Substitutions in a minibinder against a Burkholderia cenocepacia thioesterase II family protein

Target sequence: SSGGGGRAAGGAPPLYVAVSALPPPHRQRPSDLHLQSDDALVGDVARLSGEHAALLADPEMRAIYLPMIRHDYRAIETYRRDRPPRIDAPLGVMLPLADPELDSDEAHAWQDVAARPIRVETFNGDHFYLRHQYPAVIAHLVERIDQSLRYGKEYT

Starting binder: LLFPAIFRVYDDDPVPDGIRRVRVRVRYGFGHESDFWLYLRRSDDDRWIVIVYLDGNDDVRRVFRFPN

Every structure and every effect on binding here is a computational prediction, not a measurement.

1. If we introduce p.Phe3Ile/p.Ala5Phe/p.Arg8Gln/p.Val50Thr into the binder, what we see is steady predicted binding. Ile3 keeps the loop contact with target Phe128, and Gln8 is as peripheral as the arginine. Phe5 retains its backbone hydrogen bond to target Ser20 and reaches target Ile76, while the more polar Thr50 loses target Val142. The binder settles differently, gains and losses may cancel, and the starting design remains the parent sequence.

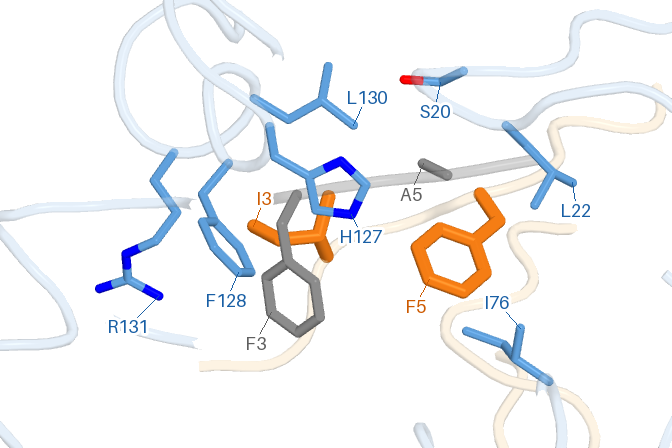
Positions of p.Ala5Phe/p.Phe3Ile near target Ser20, Ile76 and Phe128, with old side chains gray, new ones orange and target residues blue. Here and below, any dashes link polar atoms that lie close in one sampled model; some don't hold up in repeat predictions, and the text doesn't count them.

2. Checked in silico, p.Phe7Glu/p.Arg8Asn/p.Gly29Thr looks like a major downgrade. The model cannot place this mutant reliably. In the parent sequence, Phe7 sits on the binder's first strand among target Ala18, Met94, Leu130 and Leu141, whereas Arg8 and Gly29 contribute little contact. Burying a carboxylate in that greasy pocket is the likely problem, though it is not tested alone.

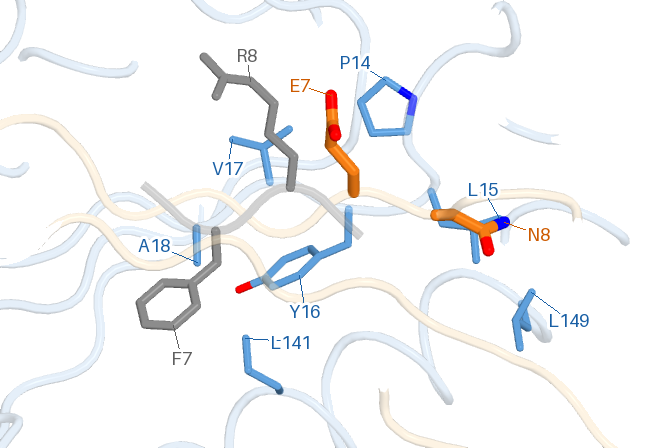
The p.Phe7Glu/p.Arg8Asn side chains, laid onto the earlier pose, near target Tyr16, Val17, Ala18 and Leu141.

3. With p.Pro4Gly, the binder may well bind more avidly, according to the model. Proline rests against target Ala21 and His127, which glycine only brushes, so extra local contact is not the explanation. Freeing the backbone just before the first strand may let the binder seat better: its Phe30 gains target Ala75, and its Trp48 trades target Leu149 for Val142. This becomes the parent sequence.

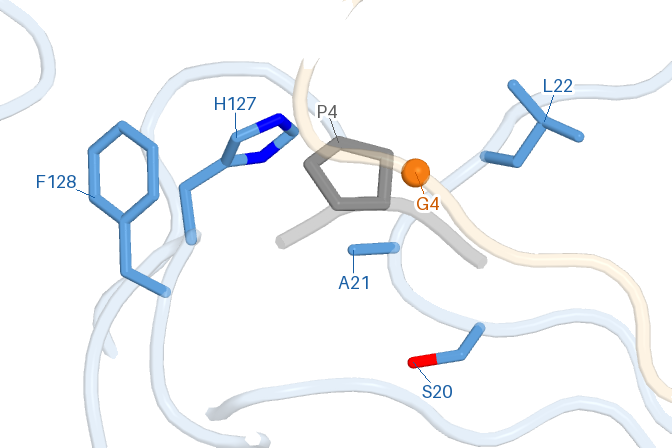
The p.Pro4Gly site beside target Ser20, Ala21, Leu22 and His127.

4. For the binder carrying p.Ala5Val/p.Val9Ala/p.Asp11Pro/p.Phe30Asn, predicted association is favored over the parent sequence. Val5 and Ala9 preserve backbone pairing with the target strand, although Ala9 loses side-chain contact with target Tyr16. Pro11 lies against target Leu15, plausibly a better neighbor for a nonpolar ring than for aspartate. Asn30 loosens the loop's hold on target Ala75 and Ile76. No substitution can be credited individually, and all four carry forward.

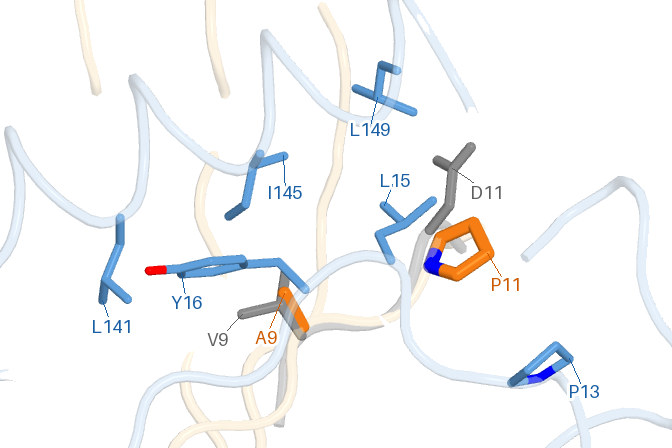
The p.Val9Ala/p.Asp11Pro sites near target Leu15, Tyr16 and Ile145.

5. What p.Leu1Ser produces is essentially unaltered predicted binding. The binder's N-terminal residue leaves target His52, Ile69 and Phe128 and lies by target Glu101 instead. Those hydrophobic contacts seem dispensable, as often happens at a mobile chain end. The parent sequence keeps leucine.

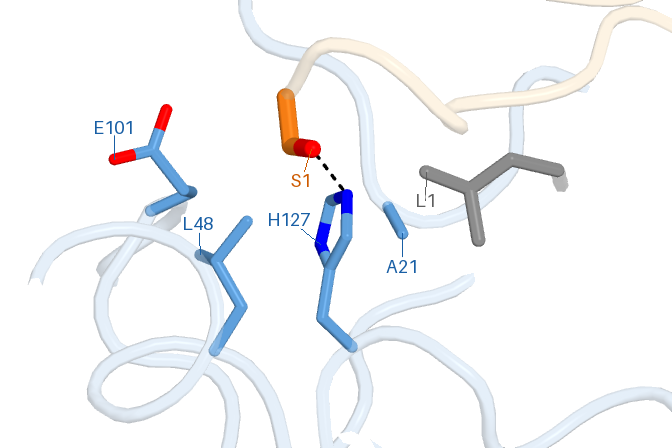
The p.Leu1Ser site, with the old binder laid onto the new pose, near target Glu101 and His127.

6. If we introduce p.Gly29Pro, the model shows steady binding. Proline turns a glancing loop contact with target Ile76 into proper packing. The loop evidently tolerates a rigid residue, but the added contact brings no clear benefit and is not kept.

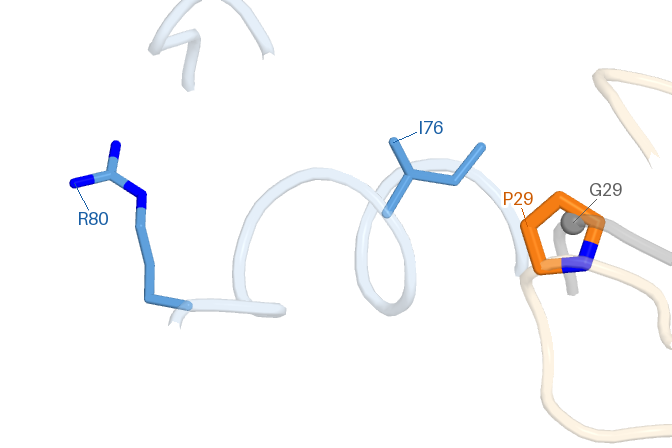
The p.Gly29Pro site near target Ile76 and Arg80.

7. Checked in silico, p.Phe7Ile looks like a downgrade. Isoleucine keeps the backbone bond to target Ala18 and still touches Ala18 and Leu141, but falls short of target Met94, Leu130 and Val137. The shorter side chain probably underfills the pocket in this pose, so the parent sequence is unchanged.

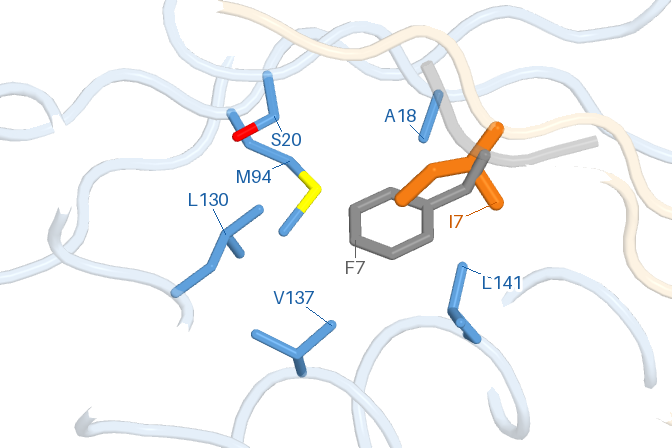
The p.Phe7Ile site among target Ala18, Met94, Leu130, Val137 and Leu141.

8. With p.Phe7Ile/p.Arg27Glu/p.Asp46Gly, the binder is predicted to bind more avidly. Ile7 gives up the same pocket contacts as before. On the second strand, Arg27 only grazes target Tyr79, whereas Glu27 forms a salt bridge with target Arg81. Gly46 sits loosely by target Arg150. The binder also repositions, bringing its Leu2 onto target Tyr73 and Ile76. Since Ile7 alone is unfavorable, the gain presumably needs one or both of its companions, and the salt bridge is an appealing but unisolated explanation. All three enter the parent sequence.

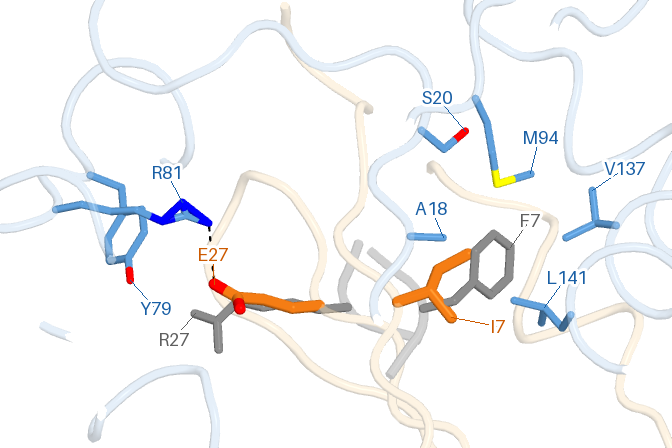
The p.Phe7Ile/p.Arg27Glu sites with target Ala18, Leu141, Tyr79 and Arg81.

9. For the binder carrying p.Leu1Met/p.Phe3Ser/p.Gly29Phe/p.Phe64Val, modelled association is strongly disfavored. Met1 comes off the target, Ser3 loses target Tyr73 and Ile76, and Phe29 gains target Asp72 and Ile76. In the binder's helix, Phe64 normally nestles among target Leu130, Tyr134, Val137 and Ile138 and forms a backbone hydrogen bond with target Arg131. Val64 keeps none of this, making it a strong suspect, and the mutant is dropped.

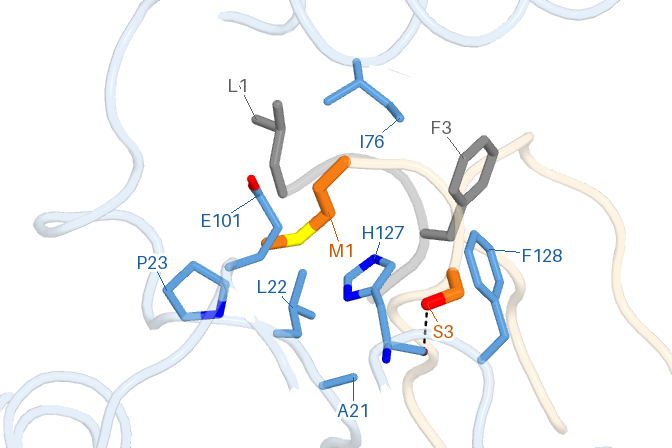
The p.Leu1Met/p.Phe3Ser sites near target Ile76, Glu101, His127 and Phe128.

10. What p.Phe3Gly/p.Arg20Ile/p.Val50Pro produces is about the same predicted binding. Gly3 gives up the ring's packing against target Tyr73, Ile76, His127 and Phe128. Ile20 gains a hydrophobic contact with target Leu149, and Pro50 maintains the one with target Val142. Either these compensate or the binder's Phe3 matters less than it appears to. Nothing carries forward.

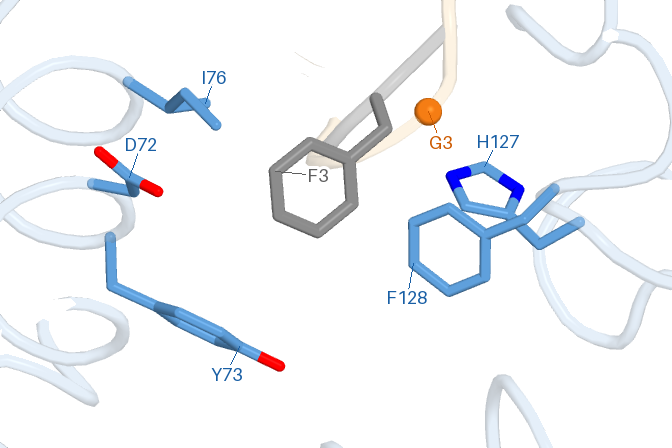
The p.Phe3Gly site near target Tyr73, Ile76, His127 and Phe128.

11. If we introduce p.Phe3Leu/p.Trp48Ile/p.Val50Arg/p.Arg61Met, we can expect looser binding. Leu3 retains only target Ile76. On the fourth strand, Ile48 still touches target Asp146 but loses the hydrogen bond to it and the tryptophan's reach to target Leu149 and Arg150. Arg50 leaves target Val142, and Met61 leaves target Tyr134. Thinner coverage of that target helix may explain the loss, despite a new salt bridge from binder Arg42 to target Asp146. The parent sequence stands.

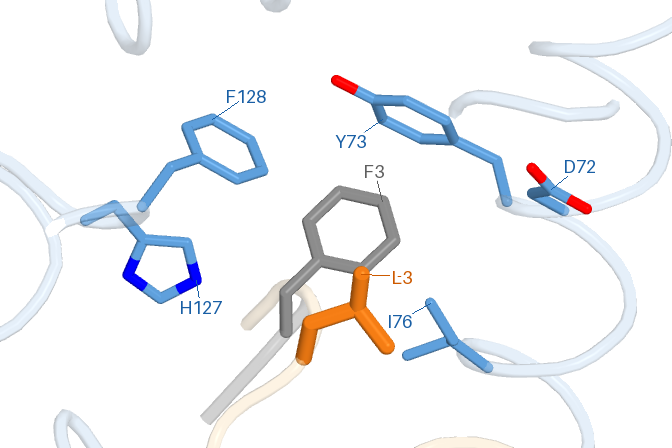
The p.Phe3Leu site beside target Tyr73, Ile76 and Phe128.

12. Checked in silico, p.Phe3Trp/p.Ile6Asp/p.Arg47Trp looks like a severe downgrade. Trp3 still finds plenty of target surface, and Trp47 removes a positive charge near target Arg150 without making a lasting contact. Asp6, however, loses the isoleucine's packing with target Val19, Leu22 and Arg81, and the binder moves. A charged, poor strand former in the middle of the pairing strand is the likeliest cause, although the bulkier Trp3 could contribute. None is kept.

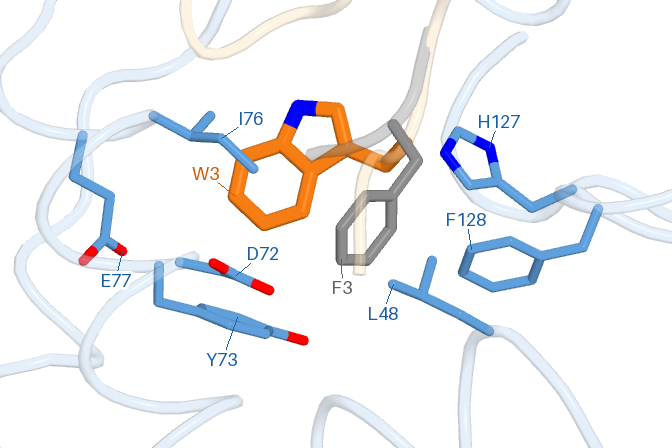
The p.Phe3Trp site among target Leu48, Tyr73, Ile76 and His127.

13. With p.Phe3Gly alone, the binder may well bind just as before, by the model's account. The ring's contacts vanish, while the backbone hydrogen bond to target His127 survives. The side chain therefore looks dispensable, which points toward other substitutions as the trouble in mutants 9 and 11. The parent sequence retains Phe3.

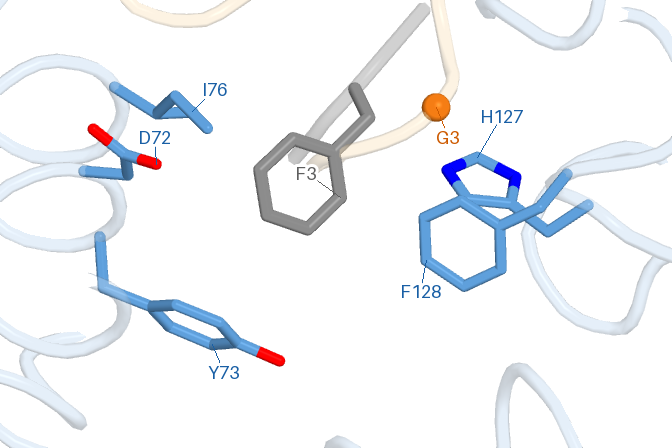
The lone p.Phe3Gly substitution near target Tyr73, Ile76, His127 and Phe128.

14. For the binder carrying p.Tyr53Val, predicted association is on par with the parent sequence. This fourth-strand position loses target Ile138 and merely skims target Tyr134. A large aromatic seems unnecessary here, but valine offers no advantage and is not adopted.

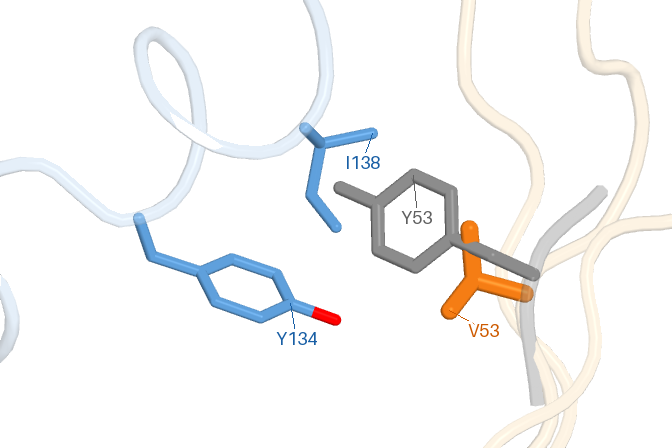
The p.Tyr53Val site next to target Tyr134 and Ile138.

15. What p.Ala9Ile/p.Glu27Val/p.Phe64Asn/p.Arg65Ser produces is much weaker predicted binding. Ile9 preserves strand pairing and adds packing with target Tyr16. Val27, though, cannot form the salt bridge to target Arg81, polar Asn64 abandons the hydrophobic patch around target Tyr134, and Ser65 loses target Arg131. The binder shifts, probably because separate anchors go at once, and the mutant is discarded.

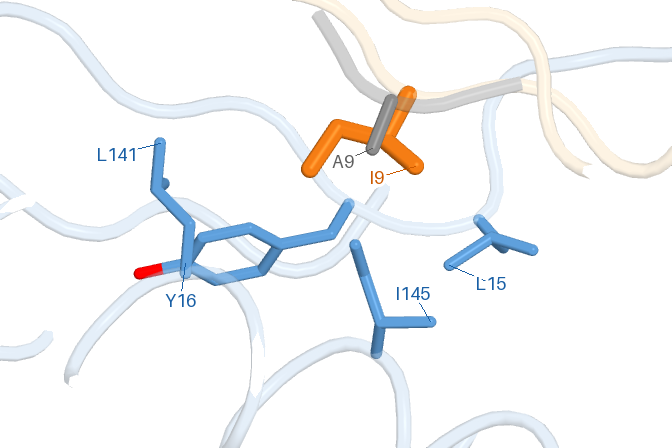
The p.Ala9Ile site near target Leu15, Tyr16 and Ile145.

16. If we introduce p.Leu1Ser/p.Gly29Pro/p.Tyr53Val, computed binding holds steady. Ser1 makes a backbone hydrogen bond to target Glu101 in place of one to target His127, Pro29 meets target Ile76, and Val53 disengages. Each is neutral alone, and combining them reveals no hidden benefit, so the parent sequence stays.

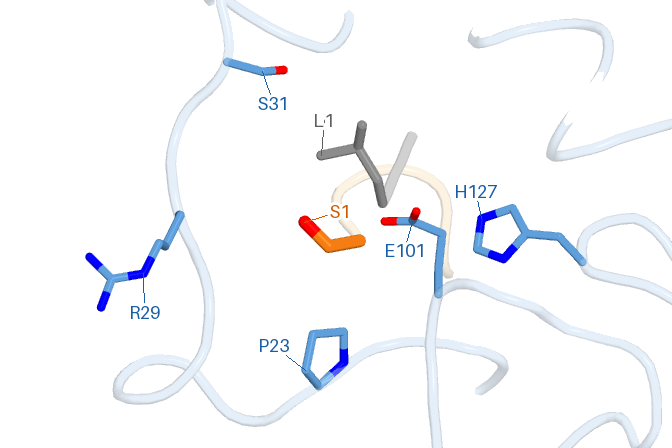
The p.Leu1Ser site near target Glu101 and His127.

17. Checked in silico, p.Tyr10Phe/p.Val24Leu/p.Gly29Gln/p.Leu40Phe looks like a wash. Phe10 lies along the target's N-terminal loop much as tyrosine does, suggesting that the hydroxyl is optional. Leu24 remains marginal, Gln29 reaches target Leu22 and Ile76, and Phe40 meets target Val142 and Ile145. Meanwhile binder Ile7 loses its packing with target Ala18 and Leu141, perhaps offsetting the gains. These substitutions are left behind.

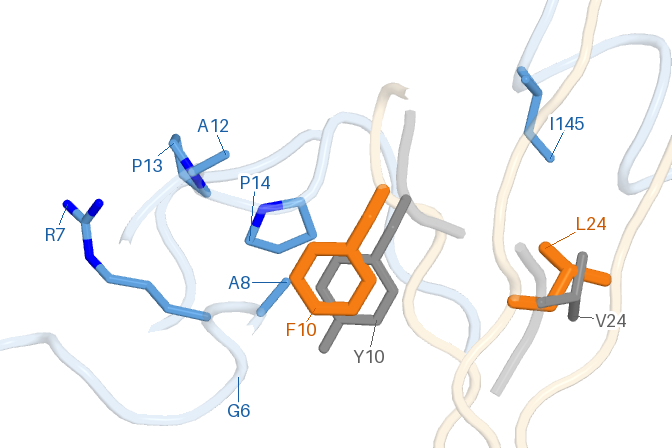
The p.Tyr10Phe/p.Val24Leu sites with target Arg7, Ala8, Pro13, Pro14 and Ile145.

18. With p.Gly4Tyr/p.Val60Trp/p.Phe64Met, the binder is expected to bind less avidly. Tyr4 gains target Leu22 and Ile76, at the possible cost of glycine's flexibility. In the helix, Trp60 loses target Tyr134 and Met64 loses all of the phenylalanine's contacts. Hydrophobicity alone seems insufficient to keep this helix docked, though the substitutions cannot be separated. The parent sequence is retained.

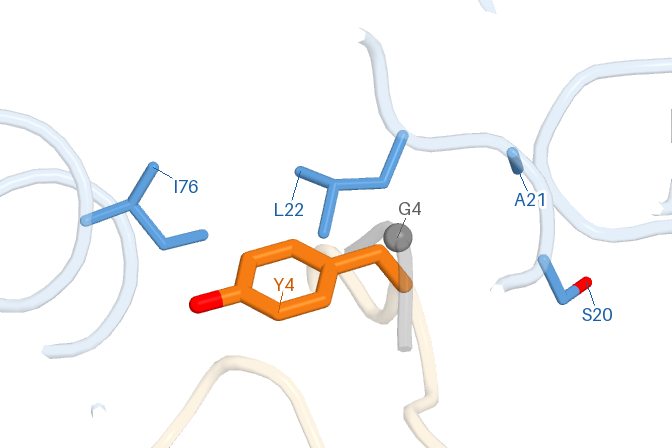
The p.Gly4Tyr site beside target Leu22 and Ile76.

19. For the binder carrying p.Phe64Tyr, predicted association is disfavored relative to the parent sequence. Despite adding only a hydroxyl, Tyr64 makes no stable contact with the target, and binder Arg61 also loses target Tyr134. The site probably has no room or partner for that polar group. This isolated result fits the losses in mutants 9, 15 and 18, and Phe64 stays.

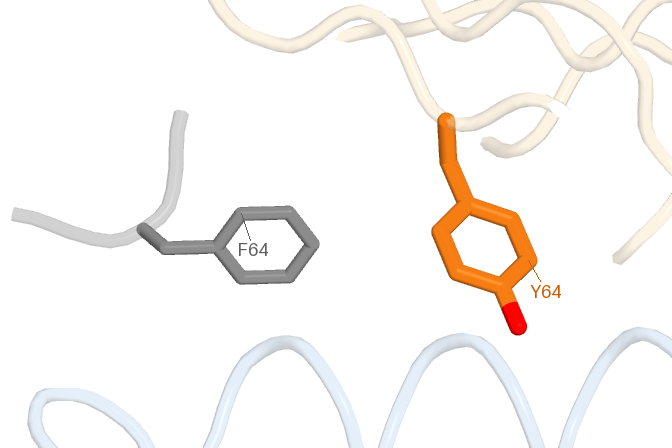
The p.Phe64Tyr site, with the old binder laid onto the new pose and no target residue close enough to draw.

The best design overall is mutant 8, which carries p.Pro4Gly/p.Ala5Val/p.Phe7Ile/p.Val9Ala/p.Asp11Pro/p.Arg27Glu/p.Phe30Asn/p.Asp46Gly. It has a confidently modelled interface and is predicted to bind far better than the starting design.

Final binder: LLFGVIIRAYPDDPVPDGIRRVRVRVEYGNGHESDFWLYLRRSDDGRWIVIVYLDGNDDVRRVFRFPN

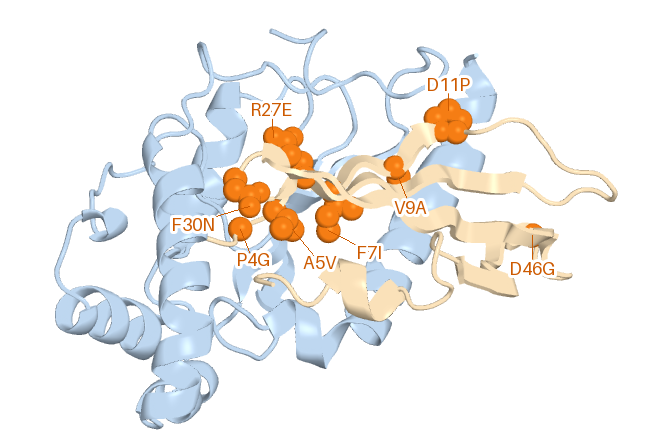
The final complex, with the target pale blue, the binder pale orange and side chains that differ from the start as orange spheres.

The predictions favor a binder that pairs backbone to backbone with the target strand, using binder positions 5, 7 and 9 against target Ser20, Ala18, Tyr16 and Leu15. Binder positions 6 and 7 suit hydrophobic side chains, and both mutants placing an acid there fare very badly. At position 7, phenylalanine beats isoleucine in a direct comparison, although isoleucine works alongside Glu27 and Gly46. Just before this strand, glycine is preferred to proline at position 4.

The clearest side-chain preference is binder Phe64, against target Leu130, Tyr134, Val137 and Ile138: every mutant replacing it is predicted to be weaker, even with tyrosine alone. With less certainty, since they only change in combinations, the predictions favor Pro11 by target Leu15, an acid at binder position 27 facing target Arg81, and Trp48 with a nonpolar residue at 50 along the target helix from Val142 to Arg150. Binder positions 1, 3, 29 and 53 tolerate change, and extra packing there is no guarantee of tighter predicted binding.